Mutating a minibinder against GDP-mannose pyrophosphatase

A phenylalanine on a loop of the target, GDP-mannose pyrophosphatase, is the landmark of this site: both helices of a 66-residue minibinder close around its ring.

Target sequence: MKNNKWKTISEEPAGDFRIFTMRELVAKSPRTGKSHKFVLLDGSDWINVIAITVDKKIVMVKQYRFGTSNFELEIPGGIIENNEEPIEAGIRELREETGYIGSDPKYLGYVDPNPAFQTNKCHTVLIQNCEKLDEQDLDPGEDIEVEVASEKSIQKYIDEGTIRHSLVLSAFRLYEIEKTS

Starting binder: SIEEDAERILASLYEMVDDALRELRDNDDGDDDEADFLRSQLQNLFALIAIVEALADEGFDYDNFY

Co-folded model of the target and the binder:
Amino acid sequence: MKNNKWKTISEEPAGDFRIFTMRELVAKSPRTGKSHKFVLLDGSDWINVIAITVDKKIVMVKQYRFGTSNFELEIPGGIIENNEEPIEAGIRELREETGYIGSDPKYLGYVDPNPAFQTNKCHTVLIQNCEKLDEQDLDPGEDIEVEVASEKSIQKYIDEGTIRHSLVLSAFRLYEIEKTS
Amino acid sequence: SIEEDAERILASLYEMVDDALRELRDNDDGDDDEADFLRSQLQNLFALIAIVEALADEGFDYDNFY
């Protein structure tokens, strides 16, 4: 399919909201020639971690999410810090959120959280041979419960809709691709 | 400030909403592609408004956004 890109006419900073900065953009449609205004969110990239324990289970996290008013079953993750590579961020977030430390890290790829107006990416990293060797080091306001689950249990959770977080599902998809490559 | 930035961008976002709604009403030919674009634009605008309002709330939990 041939896609003609919109032509950017102008862009302006539109606010700093800490985790995102916003830009106003004027762009011209290649189909109609009309100009339209848009708002984009610029932010740091995000990280997800597939952590495999020495006994071949996956480290999961559970926390309350206000968007769904529910305790969501997820994987370790967070915001990648300035000058931090995705693998470094994955190792850090795994340790901070769960106390697990592993080895042989591998970058699995990225997805777009919302390409409609967010410019950041969500990366997935695989970490193997994980053991709980440290204590959780949670930020204020974090309340994270750690559990490990077999891959069979995770597949069941996905099939039944127990795991619905789109970025968690995308991380497991990247993991399945890695396993069969 | 976050409050000043929020007031400014919300005003702009609501203006964009008004423009898109007006263009939908003025779609006399029933151009389905233009209507679909405008409806998608409205969905994005409302999502952005909700995000700005959340980020500007003094109780917003920046540590657990993702």

That phenylalanine is the target's F17. The binder's helices also cover the target's M22, V39, L41 and F117, while its tail reaches toward the target's W46. All structures and outcomes here are computational predictions about the interface, and none is a measurement. Each trial is compared with the baseline, meaning the best design so far.

1. Is the A6F+F65I variant going to bind the target worse? Prediction: yes, far worse. In the baseline, A6 of the first helix lies against the target's F17, and F65 in the tail contacts the target's I19, F20 and W46. The variant cannot be placed reliably, so its contacts are unknown. Crowding at position 6 or poorer packing at 65 could be responsible. The starting design remains the baseline.

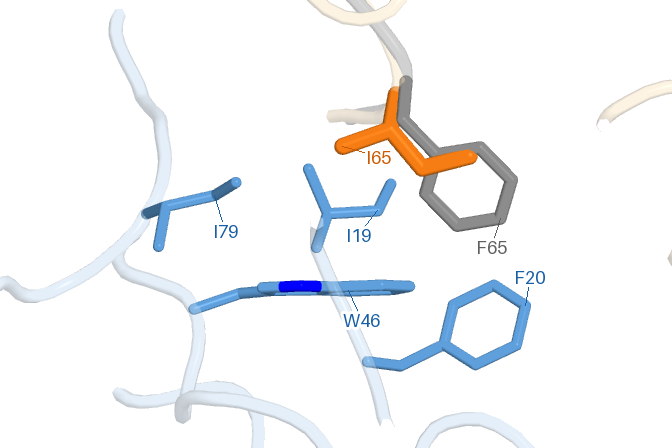
F65I with target residues I19, F20, W46 and I79, showing the old side chain in gray, the new one in orange and the target's residues in blue. Each close-up shows one of several predicted models, with close polar atoms joined by dashes; the text counts only contacts that most of the models share.

2. Could you tell me whether Y62P improves affinity? Prediction: no, affinity is about steady. The tail's Y62 rests on the target's R18 and I19, whereas proline only grazes I19. The binder's L55 and F60 pick up contacts with R18, which may compensate, although its N64 loses a hydrogen bond to the target's G141. The mutation is not kept.

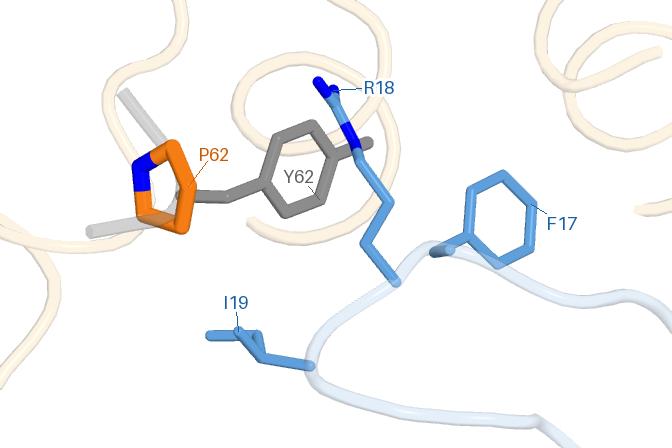
Y62P beside the target's F17, R18 and I19.

3. Plainly, does I9L help or harm binding? Prediction: it helps. Isoleucine in the first helix touches the target's F17 and E24. Leucine keeps F17 and exchanges the charged E24 for the nonpolar M22 and V39. Moving the side chain's branch outward may give a better hydrophobic fit in this particular design. I9L enters the baseline.

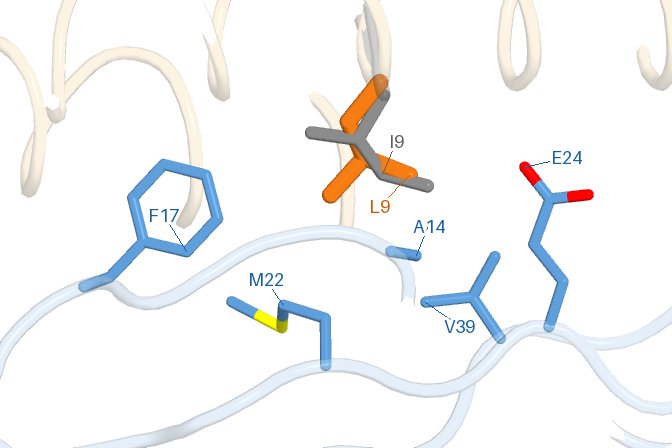
I9L among the target's A14, F17, M22, E24 and V39.

4. What effect does F37N+I51Y have on affinity? Prediction: affinity decreases sharply. In the second helix, F37 nestles against the target's W6, H36 and F38, but asparagine finds no lasting contact. Tyrosine at 51 keeps the target's L41 and F117, adding F20 and a hydrogen bond to Q118. Salt bridges to the target's R31 and K34 vanish, as does a hydrogen bond to its K37 backbone. Lost aromatic packing and added bulk are both plausible causes, and both mutations are dropped.

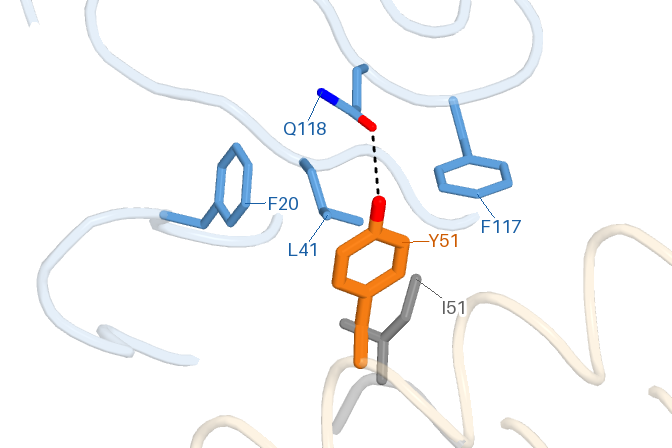
I51Y with the target's F20, L41, F117 and Q118.

5. Should D33A+D36A be considered a gain-of-binding variant? Prediction: yes, it gains binding. Before and after, binder position 33 only brushes the target's R31 and position 36 has no stable partner, so the contacts do not explain the gain. Alanine generally favors helices more than aspartate does and might steady the second helix. Both mutations join the baseline.

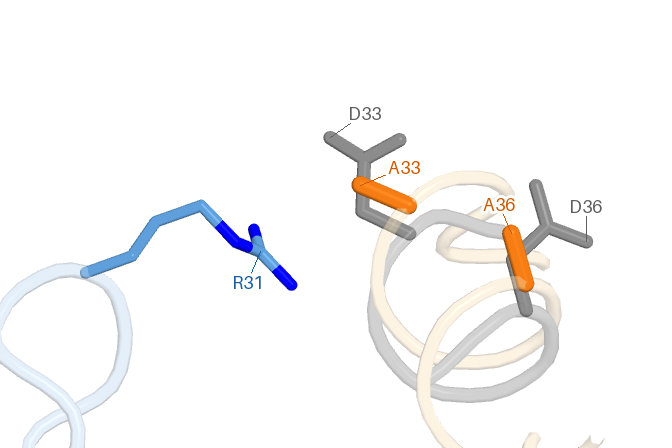
D33A+D36A shown with the target's R31.

6. What does Q41H+L48I do to binding? Prediction: it enhances binding. Both positions lie in the second helix. Histidine preserves glutamine's hydrogen bond to the target's K37 backbone and adds packing against F38. Isoleucine at 48 retains the target's V39 and F117 and also reaches L41. Either addition could make the fit snugger, and the pair is carried forward together.

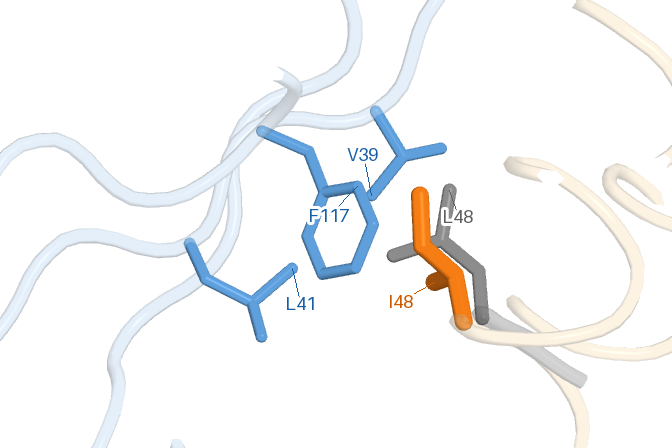
L48I with the target's V39, L41 and F117.

7. Will the I48F+D63T variant bind worse? Prediction: yes, much worse. Phenylalanine meets the same target residues as isoleucine, V39, L41 and F117, but the binder's N44 and A47 lose F117 and its D5 loses F17. In the tail, threonine settles against the target's G141, which aspartate only skims. The larger ring may wedge the second helix away, though its effect is not isolated. The baseline stands.

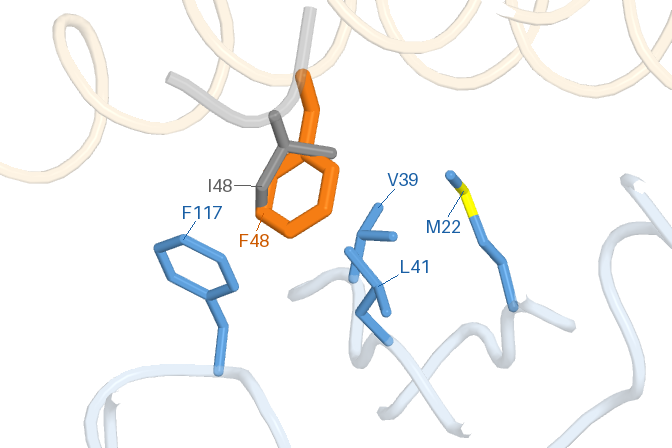
I48F among the target's M22, V39, L41 and F117.

8. Would you say that L13F+M16G improves affinity? Prediction: no, affinity drops steeply. Binder position 13 contacts the target's V39 with either side chain. M16 lies across the target's E24, K37 and V39, and glycine gives all of that up. Glycine may also loosen the first helix, although the bulkier F13 could share the blame. Neither is kept.

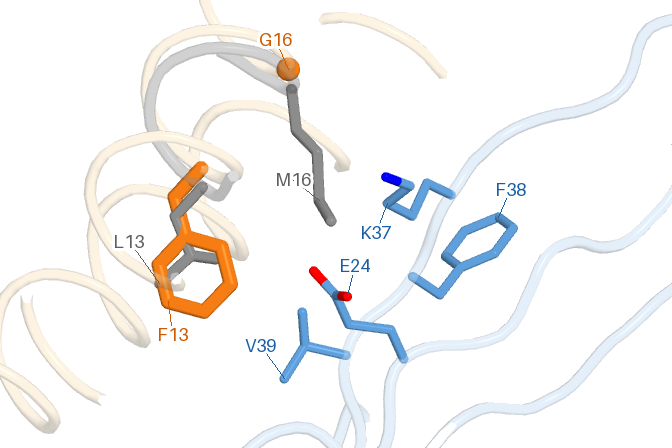
L13F+M16G with the target's E24, K37, F38 and V39.

9. Does F37Y+Y66Q help binding or harm it? Prediction: it harms. Tyrosine at 37 retains the target's W6, H36 and F38. At the binder's end, Y66 fits against the target's W46, G78, C122 and L167 and hydrogen bonds to I47, N48 and R65, whereas glutamine scarcely reaches H165 and L167. Vacating that pocket seems the likelier cause. The pair is set aside.

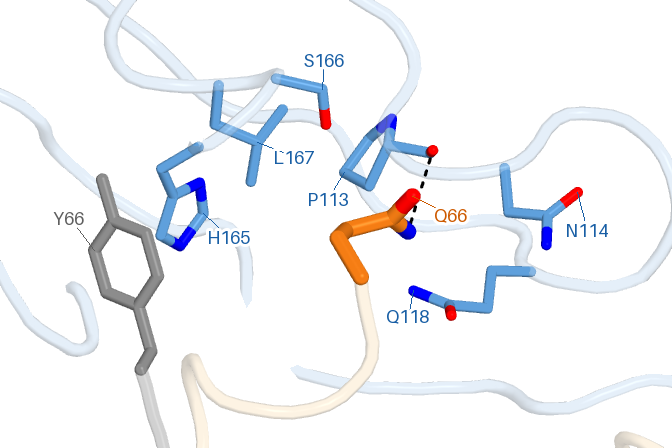
Y66Q, with the old binder laid onto the new pose, near target residues including H165, S166 and L167.

10. How does A33V+F65M affect affinity? Prediction: there is no discernible effect. Valine makes fuller contact with the target's R31 than alanine does. Methionine in the tail holds the target's I19 but loses phenylalanine's contacts with F20 and W46. Either the ring at 65 is dispensable or the mutations offset each other. The baseline is unchanged.

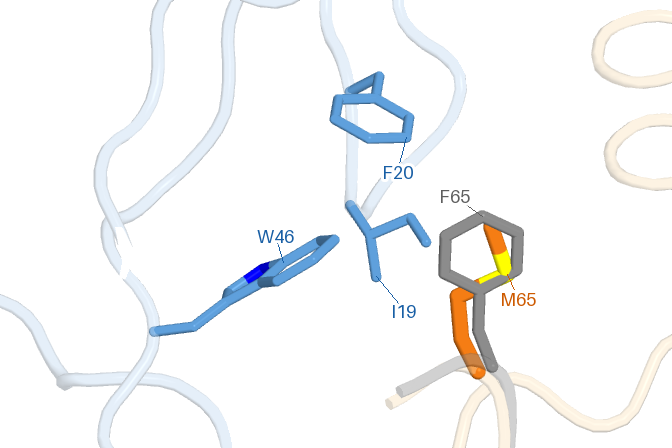
F65M beside the target's I19, F20 and W46.

11. Does S12R+Y66F count as a gain-of-binding variant? Prediction: no, it is roughly neutral. In the first helix, arginine replaces serine's hydrogen bond to the target's E24 with a salt bridge, but comes close to the target's positive K37. Phenylalanine at 66 keeps the target's W46 and the backbone hydrogen bond to R65, while losing tyrosine's other contacts. This suggests that the ring matters more than its hydroxyl. Neither mutation is adopted.

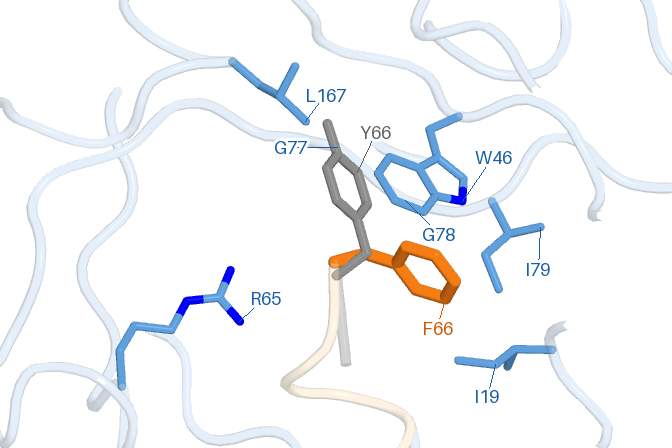
Y66F with target residues including W46, R65, G78 and L167.

12. What happens to binding with L9I+E23D? Prediction: binding is essentially unchanged. Isoleucine at 9 keeps the target's M22 and trades F17 for A14 and V39. Either acid at binder position 23 only grazes the target's H36. Leucine's earlier advantage may therefore depend on the surrounding design, or E23D may mask its loss. The baseline retains L9 and E23.

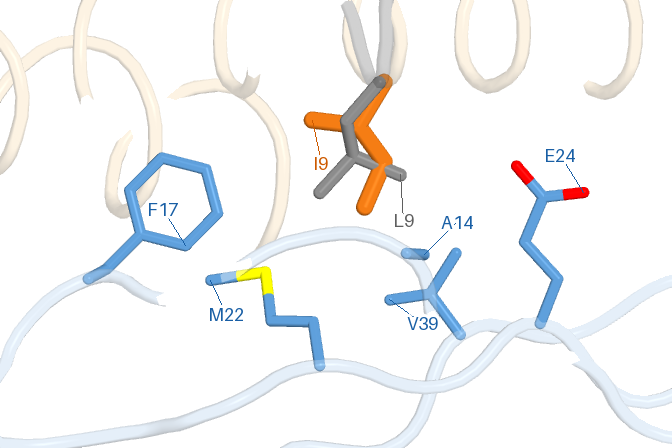
L9I among the target's A14, F17, M22, E24 and V39.

13. Is V52F+Y62H going to weaken binding? Prediction: yes, greatly. V52 of the second helix sits against the target's F17 and M22, and phenylalanine adds F20. Histidine at 62 keeps the target's I19 but swaps R18 for I79. Meanwhile, the binder's A6 loses F17, and its I48 and I51 lose the target's L41. A large ring at 52 may push its neighbors off the surface. Both mutations are discarded.

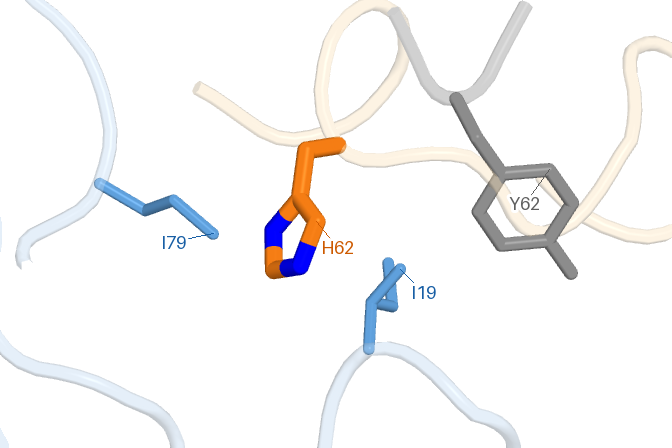
Y62H, with the old binder laid onto the new pose, beside the target's I19 and I79.

14. Can you tell whether L9K+I51Y improves affinity? Prediction: no, affinity falls a long way. Lysine forms a salt bridge with the target's E24 but gives up F17, and the binder's I2 and D5 lose contacts along that same target loop. Tyrosine at 51 again keeps the target's L41 and F117 and hydrogen bonds to Q118. The new polar bonds apparently cannot repay the disturbed packing, and either mutation could be at fault. The baseline stays.

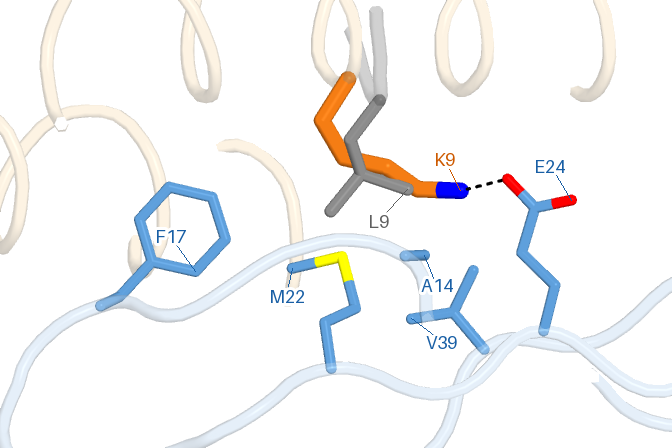
L9K with the target's A14, F17, M22, E24 and V39.

15. Put simply, does Y62P+Y66F help or harm binding? Prediction: neither, really. Proline loosens the tail's contact with the target's R18 and I19, while the binder's L55 and F60 again engage R18. Phenylalanine at 66 loses the hydroxyl's hydrogen bonds but lies against the target's W46 and I79. The tail seems able to rearrange at little cost. Neither mutation is carried forward.

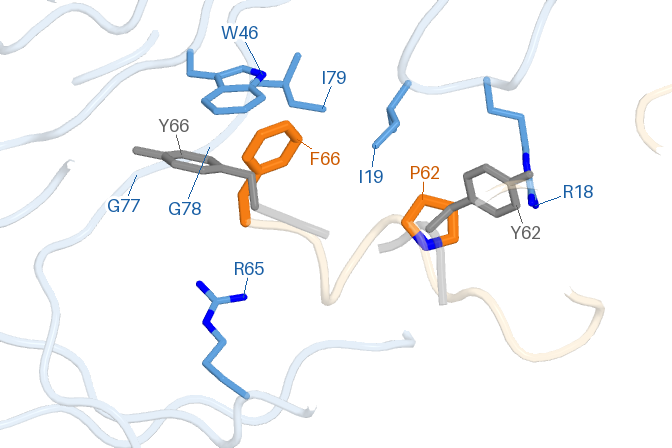
Y62P+Y66F with target residues including R18, I19, W46, R65 and I79.

16. What is the effect of A33E on affinity? Prediction: none that is discernible. Alanine hardly reaches the target's R31, whereas glutamate lies against it and forms a salt bridge. Such a pairing may earn little because both charges must give up favorable interactions with water. Alanine stays in the baseline.

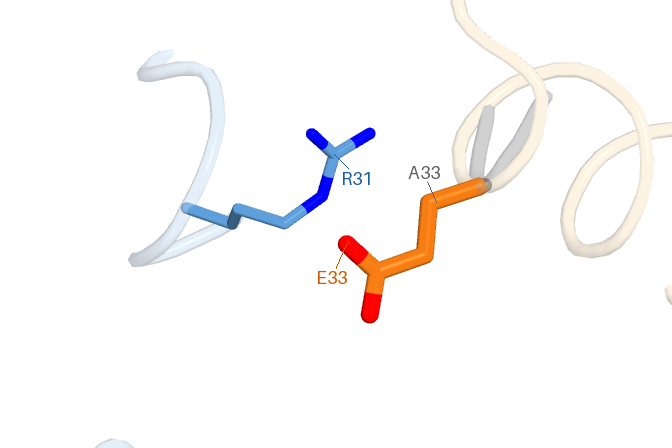
A33E beside the target's R31.

17. Should A33R+V52F be called a gain-of-binding variant? Prediction: no, it loses a great deal of binding. Unlike alanine, arginine at 33 presses a positive charge against the target's R31. Phenylalanine at 52 keeps valine's partners, the target's F17 and M22, but the binder's I2 loses F17 and its D5 loses a hydrogen bond to the target's D16 backbone. Repulsion and crowding may both contribute. Neither mutation is kept.

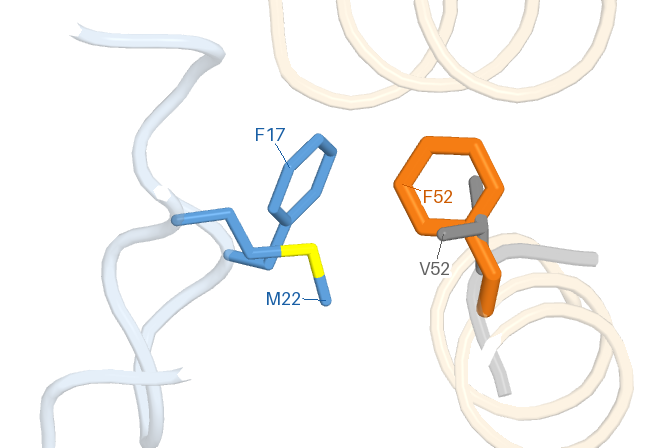
V52F with the target's F17 and M22.

The best design overall is the baseline reached in trial 6. It carries I9L+D33A+D36A+Q41H+L48I, has a confidently modelled interface, and is predicted to bind far better than the starting binder.

Final binder: SIEEDAERLLASLYEMVDDALRELRDNDDGDDAEAAFLRSHLQNLFAIIAIVEALADEGFDYDNFY

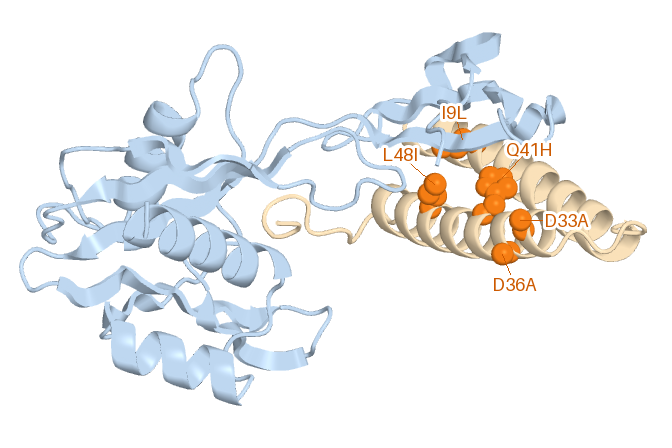
The whole final complex, with the target in pale blue, the binder in pale orange and the side chains that differ from the start as orange spheres.

What does this target want from a binder? The predictions favor small or medium nonpolar side chains at the center: the binder's A6, L9 and V52 around the target's F17 and M22, and its I48 and I51 over the target's L41 and F117. Along the target's strand from H36 to V39, they favor the binder's nonpolar L13 and M16, an aromatic ring at 37, and a histidine at 41 that both packs and hydrogen bonds. Alanines at binder positions 33 and 36 are favored as a pair. In the tail, an aromatic ring at 66 against the target's W46 appears valuable, while positions 62 and 65 accept some substitutions.

The predictions disfavor variants with large rings at binder positions 6, 48, 51 or 52, positive charge at 9 or 33, glycine at 16, or a polar amide replacing the ring at 37 or 66. Each of these warnings comes from paired mutations, so individual blame remains an inference. No variant that adds a salt bridge improves predicted binding, which suggests preserving the close nonpolar fit first.